Mutating a minibinder against a mycobacterial YbaK domain protein

The target was a YbaK/aminoacyl-tRNA synthetase-associated domain-containing protein from Mycobacteriaceae. The site spanned helices, strands and loops, mixing hydrophobic patches with basic side chains and accessible backbone.

Target sequence: MNELHERVRRHLETAAVVYTAHDHAALPAPVSSPADFAAMLGYPVDRIMKTLICRVRSTRELVAVTCPVDIRVDFKRVASELDCGRIEVASTEQLETATGYPRLGVSPLGLDDSITVAIARQSFTYDTVLVGGGATRVEVELAPHDLQRITGAVPVDLG

Starting binder, 63 residues: DEDWENEEFYESDKEWANEFAEKYPDLSEEEFKRVVWYETGPLDVYFFDYIVKKQLELKEKAQ

Co-folded model of the target and the binder:
Amino acid sequence: MNELHERVRRHLETAAVVYTAHDHAALPAPVSSPADFAAMLGYPVDRIMKTLICRVRSTRELVAVTCPVDIRVDFKRVASELDCGRIEVASTEQLETATGYPRLGVSPLGLDDSITVAIARQSFTYDTVLVGGGATRVEVELAPHDLQRITGAVPVDLG
Amino acid sequence: DEDWENEEFYESDKEWANEFAEKYPDLSEEEFKRVVWYETGPLDVYFFDYIVKKQLELKEKAQ
């Protein structure tokens, strides 16, 4: 059984957010792709979000960019929307050290307050979205307005 | 209009994908997708596709 990272669960529960955890291992039929996972839930694939840990080159500060799994991140546009200067993906070592999450389980939840969270504006077209659970093979589903409220996420226009 | 690098893969992602593909050179595409999913569960469509494409490239070179 794949469970949410303790910091993710604590963040949600301390804030009294309504959420659903989705353990990949609990799915009843074979799933062999991101599209299969979305289809099994009855969702379009762009309701499922990925989170990239990036760094601002000039300040070394970290930014978590949360966006649909089926889009390519335009780093120049994110940087412009945040007015933060040039950004790039962080090293795997920076990601793991700063978040305590595995690369394939990164979540925008439970992050240190020093990490700015950016969220794709299109997320707000859905009643709920899925984000990483802080551990591999588990996602958390919650309202995007709740996600924004408890993370302080900055909406950015990614297209 | 500087040509920004838009690479969203961490450096370790490419190395990991290469190593993963090399472990399973004989699997069909469908079998390989299931192994990738069951072992790691990547949801990023582009990273998932990258891993799968890498395995196909290795199979084509071996022919």

From the binder's opening loop, Trp4, Glu8 and Tyr10 lay across the target surface around Phe75 and Val89. Trp37, in the binder's second helix, and Leu43, in the following loop, rested against target His24 and Phe37, while the third helix met target Pro34 and Val69 to Arg72. All structures and binding changes here were computed, and none was measured. Each variant was built on the best design so far, and its mutations were carried forward only if it improved on that design.

1. Phenylalanine 48, in the binder's third helix against target Ser33 and Pro34, was mutated to tyrosine. After this change, the predicted affinity was about the same. Tyr48 kept only the proline contact, and the added hydroxyl apparently offered nothing useful.

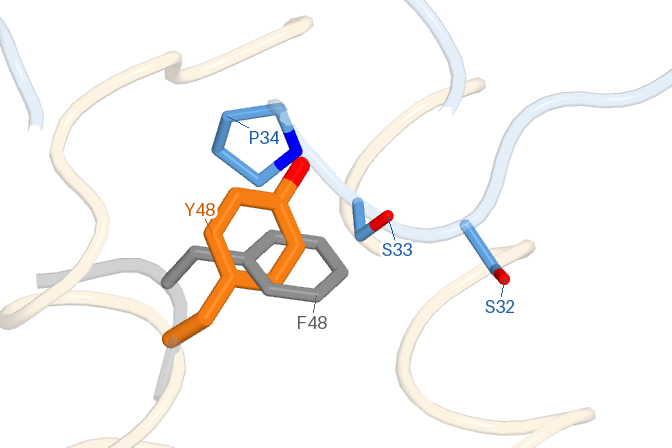
Phenylalanine 48 to tyrosine near target Ser33 and Pro34, with the old side chain gray, the new one orange and target residues blue. These views use one predicted model apiece and draw its polar contacts as dashes; the text follows the consensus of the predictions, so the two can differ.

2. Glutamate 7 to phenylalanine was paired with tyrosine 10 to phenylalanine in the opening loop. Glu7 had grazed target Phe75 and Val89; Tyr10 had hydrogen-bonded to the target's Ile53 backbone and lain against Val89, Ala90, Leu95 and Arg103. Given both mutations, the binder was expected to bind far worse. It could not be placed reliably on the target, so no contacts explained the result.

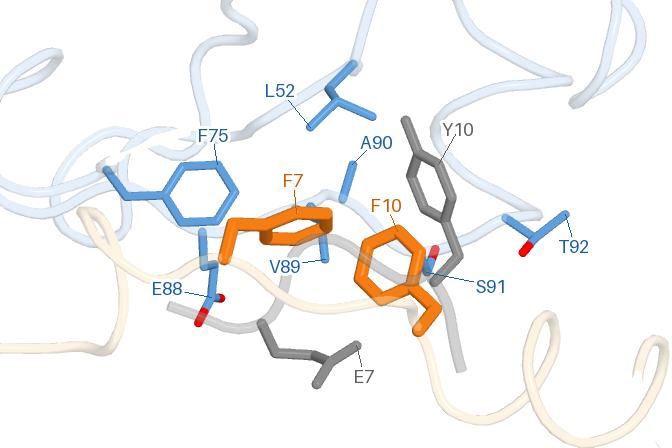
Glutamate 7 and tyrosine 10 to phenylalanine, superposed on the earlier pose near target Phe75 and Val89.

3. Serine 12 to asparagine, in the first helix, came with valine 45 to alanine, in the third. The serine had hydrogen-bonded to target Thr92, and the valine had nestled against target Pro34, Val69 and Asp70. With these in place, the modelled binder engaged the target less well. Asn12 hardly reached the threonine, while Ala45 kept a backbone hydrogen bond to target Val69 but lost the packing. Nearby binder Leu43 also lost contacts, suggesting that valine's bulk supported this patch.

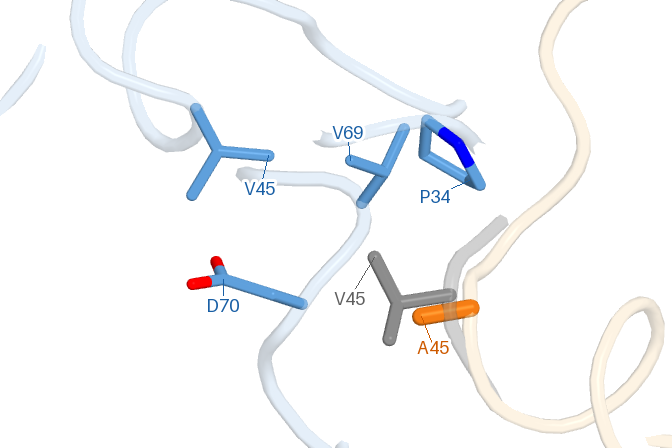
Binder valine 45 to alanine, beside target Pro34, Val69 and Asp70.

4. Glycine 41 to leucine and leucine 43 to phenylalanine altered the loop after the second helix. The glycine had skimmed target His24 and Arg137, and the leucine had contacted target His24, Pro34, Phe37 and Glu139. Once both were introduced, the predicted interaction weakened greatly. Both new side chains packed against the target, but binder Thr40 and Phe47 left target Leu104, and binder Tyr46 lost its hydrogen bond. The extra bulk may have displaced its neighbours.

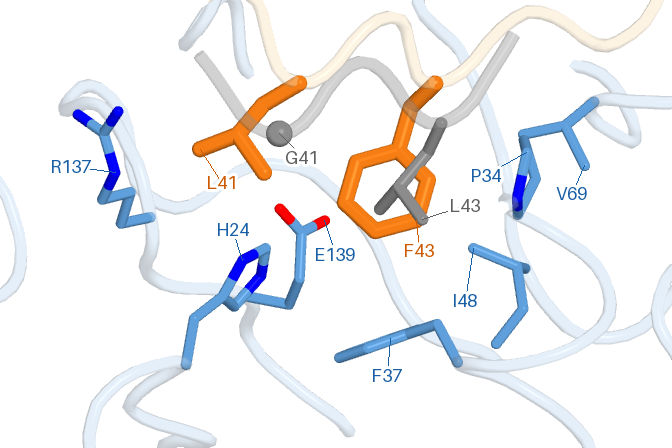
Glycine 41 to leucine and leucine 43 to phenylalanine, near target His24, Phe37 and Arg137.

5. Arginine 34, in the second helix against target Ser32, was mutated to lysine. Afterwards, the computed affinity was essentially unchanged. Lys34 only brushed the serine, so close packing there seemed dispensable.

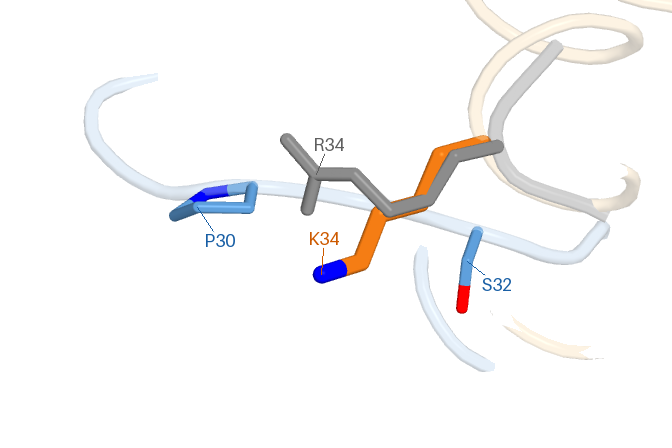
Arginine 34 to lysine, beside target Pro30 and Ser32.

6. Glutamate 8 to valine was combined with phenylalanine 47 to isoleucine. Glu8 had formed salt bridges with target Lys50 and Arg72 and a hydrogen bond to the Val73 backbone; Phe47, in the binder's third helix, had leaned on target Leu104. Given this pair, the binder was predicted to bind much worse. Neither replacement held a steady contact. Valine's side chain cannot make those polar interactions, though losing the aromatic ring may also have mattered.

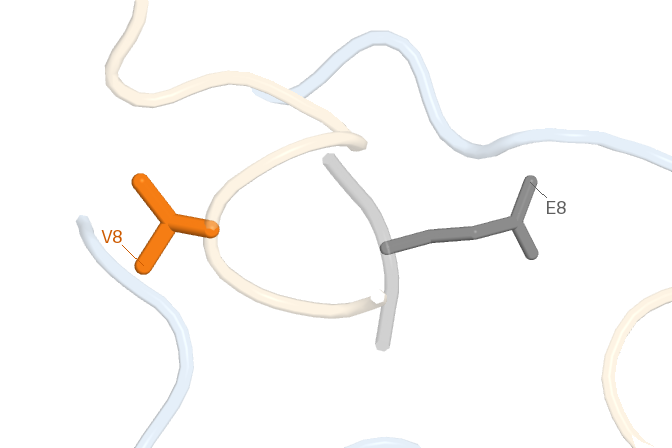
Glutamate 8 to valine, with the old binder superposed on the new pose and no target residue near enough to draw.

7. Glycine 41, in the loop skirting target His24 and Arg137, was mutated to arginine. With arginine in place, predicted engagement was worse. It packed against both residues but brought two positive charges together, and binder Thr40 again left target Leu104. Repulsion may have added to a problem shared with leucine: greater bulk or less backbone freedom.

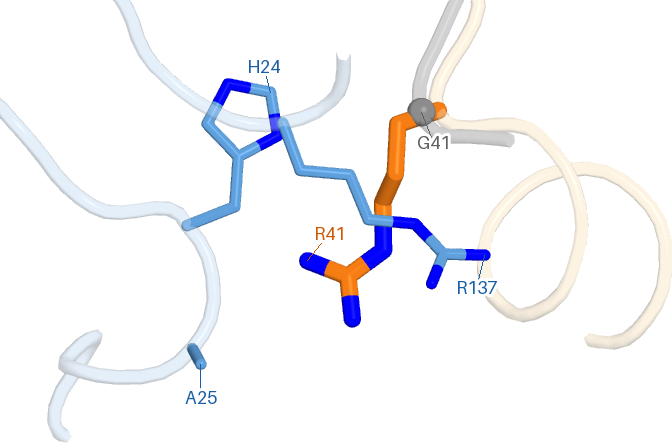
Glycine 41 to arginine, near target His24, Ala25 and Arg137.

8. Aspartate 13, in the first helix and salt-bridged to target Arg103, was mutated to glycine. Once it was introduced, the modelled interaction weakened sharply. The bridge vanished, the binder shifted, and its Glu8 and Tyr10 lost their hydrogen bonds to the target backbone. The aspartate probably held this segment in register, although glycine could also have loosened the helix.

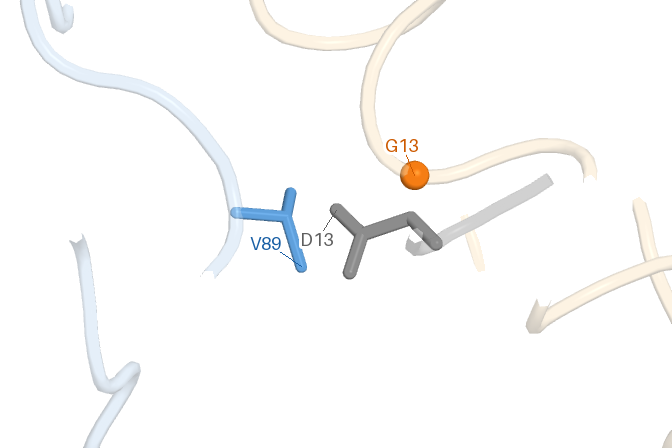
Aspartate 13 to glycine near target Val89, with the old binder superposed on the new pose.

9. Glutamate 8 to alanine came with tyrosine 38 to phenylalanine. The glutamate had bonded to target Lys50, Arg72 and Val73, and the second-helix tyrosine, through its backbone, to target Arg137. After these mutations, the predicted affinity was lower. Phe38 retained the backbone bond, whereas Ala8 made only glancing contacts, making position 8 the likelier cause.

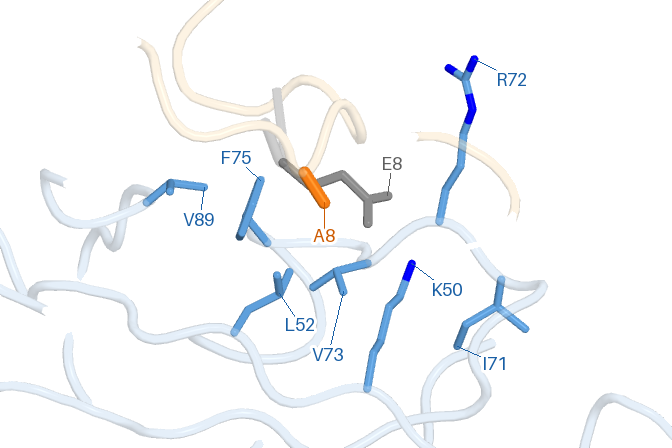
Glutamate 8 to alanine, near target Lys50, Arg72 and Val73.

10. Tyrosine 38, with its backbone bond to target Arg137, was mutated to glutamate. Given this change, the binder was expected to bind about as before. The bond survived, as suits an interaction needing no particular side chain, and the new charge formed no salt bridge.

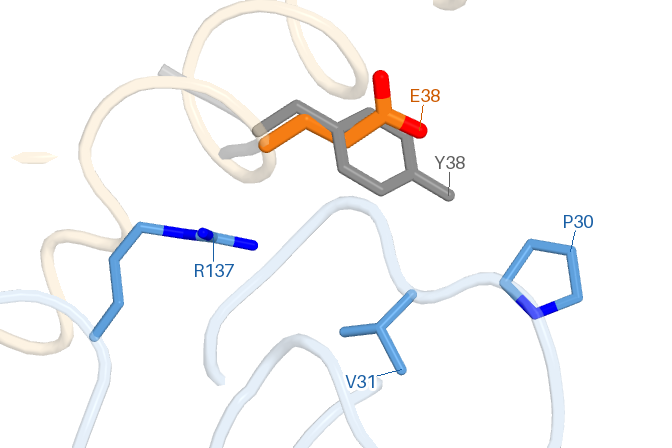
Tyrosine 38 to glutamate, near target Pro30, Val31 and Arg137.

11. Tyrosine 10, which reached past target Val89 to the Ile53 backbone, was mutated to isoleucine. With isoleucine in place, the target was predicted to be engaged about equally well. Ile10 lay against target Val89 and Ser91 without the hydrogen bond. That bond thus seemed optional, and its loss alone an unlikely explanation for variant 2.

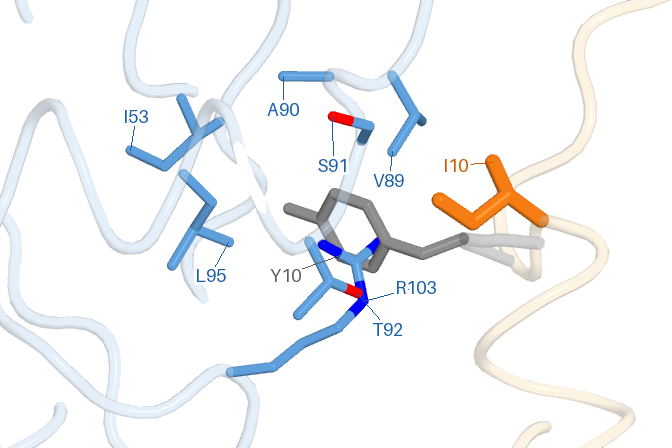
Tyrosine 10 to isoleucine, near target Ile53, Val89 and Ser91.

12. Glutamate 8 to glutamine was paired with arginine 34 to glutamine. The glutamate had bridged target Lys50 and Arg72 and bonded to the Val73 backbone; the arginine had rested on target Ser32. Once both were introduced, the predicted interaction strengthened, and this became the best design so far. Gln8 gave up the salt bridges but kept the hydrogen bond, packing against target Arg72, Val73 and Phe75, while Gln34 still met the serine. Position 8 apparently needed no charge, though neither mutation could be credited alone.

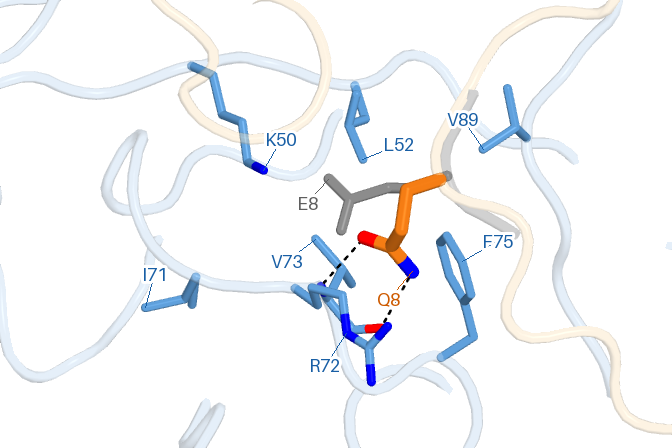
Glutamate 8 to glutamine, near target Lys50, Arg72, Val73 and Phe75.

13. With both glutamines carried forward, serine 12, hydrogen-bonded to target Thr92, was mutated to aspartate. After this, the computed affinity stayed about level. Asp12 scarcely contacted the threonine, suggesting that the bond mattered little and that variant 3 had suffered mainly from losing its valine.

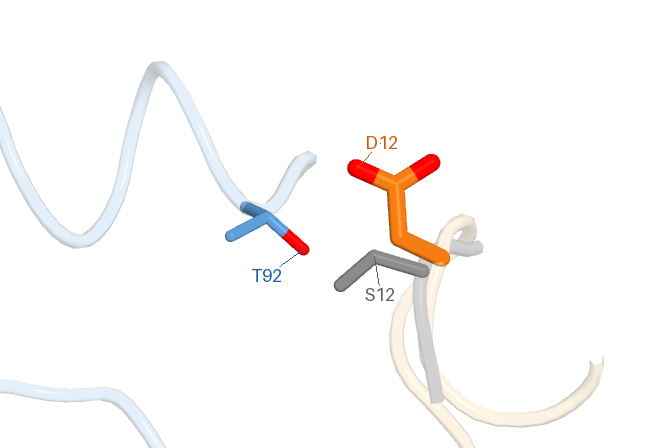
Serine 12 to aspartate, beside target Thr92.

14. Tyrosine 46, in the third helix, was mutated to leucine. It had lain along target Asp70, Ile71 and Arg72, hydrogen-bonding to the Asp70 backbone. Given leucine, the binder was predicted to bind much as before. Leu46 lost the bond but covered the same residues, so packing appeared sufficient.

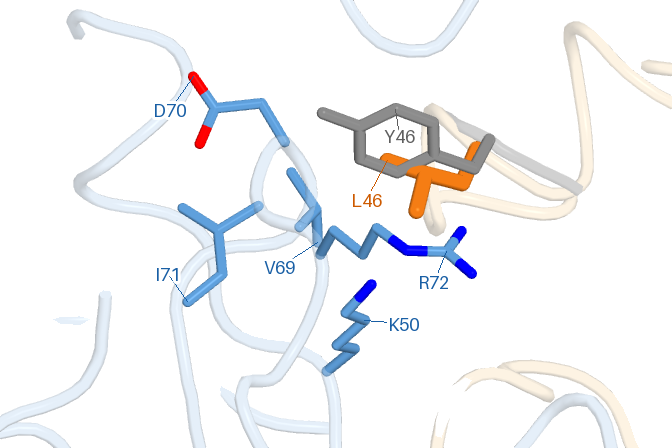
Tyrosine 46 to leucine, along target Asp70, Ile71 and Arg72.

15. Glutamine 8, bonded to the target's Val73 backbone and touching Arg72 and Phe75, was mutated to leucine. With leucine in place, modelled engagement was far worse. Only the arginine contact remained, and binder Tyr46 lost its hold on target Asp70. Like valine and alanine, leucine lacks a hydrogen-bonding side chain, which probably explained the drop.

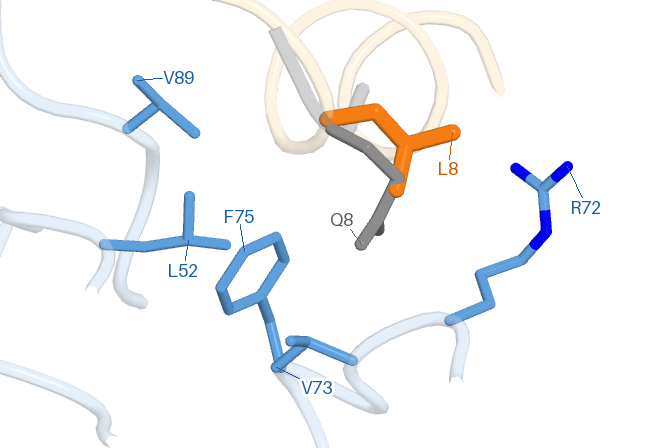
Glutamine 8 to leucine, near target Arg72, Val73 and Phe75.

16. Glutamine 34 to asparagine came with aspartate 44 to asparagine. The glutamine had touched target Ser32, and the aspartate, in the loop before the third helix, had formed a salt bridge with target Lys50. Once both were introduced, the predicted interaction weakened greatly. Asn34 hydrogen-bonded to the target's Val31 backbone, and Asn44 to the lysine. A neutral amide may have been a poor substitute for the binder's remaining salt bridge to that lysine.

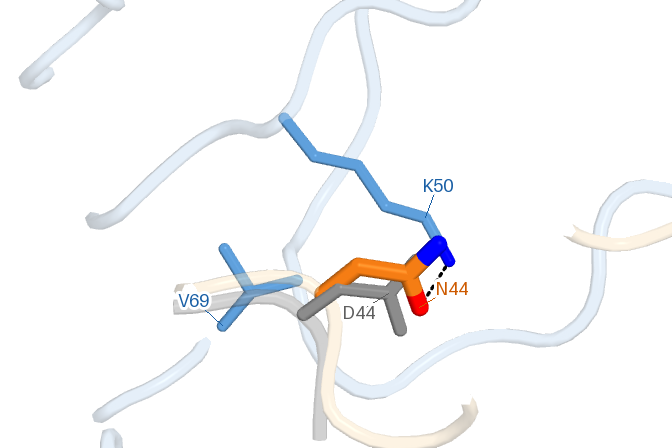
Aspartate 44 to asparagine, near target Lys50 and Val69.

17. Glutamine 34, against target Ser32, was mutated to asparagine alone. Afterwards, the predicted affinity was lower. Asn34 only grazed target Val31 and Ser32, but lysine had loosened contact here without penalty, so contacts did not fully explain this. Asparagine's poorer fit to helices was one possibility. The larger drop in variant 16 implied an additional cost at position 44.

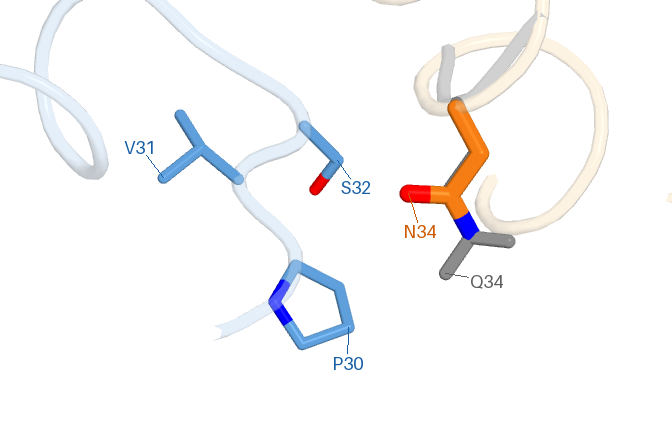
Glutamine 34 to asparagine, near target Pro30, Val31 and Ser32.

18. Glutamate 11, just before the first helix, was mutated to aspartate. It had contacted target Ser91 and hydrogen-bonded to the Thr92 backbone. Given aspartate, the binder was expected to bind better, and the mutation was kept. Asp11 preserved both contacts and added a hydrogen bond to the threonine's side chain, while binder Tyr38 gained packing against target Val31. The shorter side chain probably placed its carboxylate to accept both bonds.

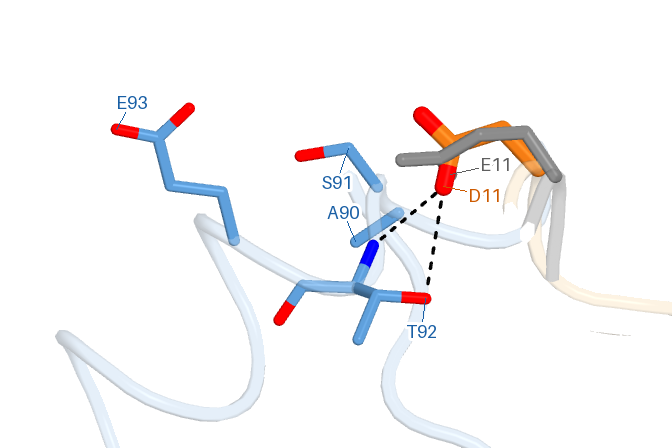
Glutamate 11 to aspartate, beside target Ser91 and Thr92.

The best design overall was variant 18, carrying glutamate 8 to glutamine, glutamate 11 to aspartate and arginine 34 to glutamine. It was predicted to bind better than the starting design, with a confidently modelled interface.

Final binder: DEDWENEQFYDSDKEWANEFAEKYPDLSEEEFKQVVWYETGPLDVYFFDYIVKKQLELKEKAQ

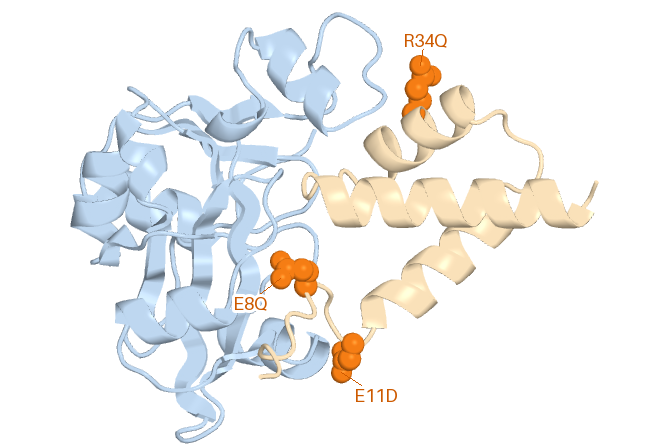
The final complex, with the target pale blue, the binder pale orange and the mutated side chains as orange spheres.

The predictions favored a few well-placed polar groups on the binder: glutamine at 8 for the target's Val73 backbone, and aspartates at 11, 13 and 44 for target Thr92, Arg103 and Lys50, respectively. They also favored a longer polar side chain at binder position 34 and glycine at 41. Binder Leu43, Val45 and Phe47 supplied hydrophobic packing that seemed worth keeping, although each was changed only alongside another residue; Trp4 and Trp37 packed broadly but went untested. Positions 10, 12, 38, 46 and 48 each tolerated a substitution. The predictions argued against nonpolar side chains at 8, glycine at 13, asparagine at 34, bulk at 41 and removing the charge at 44.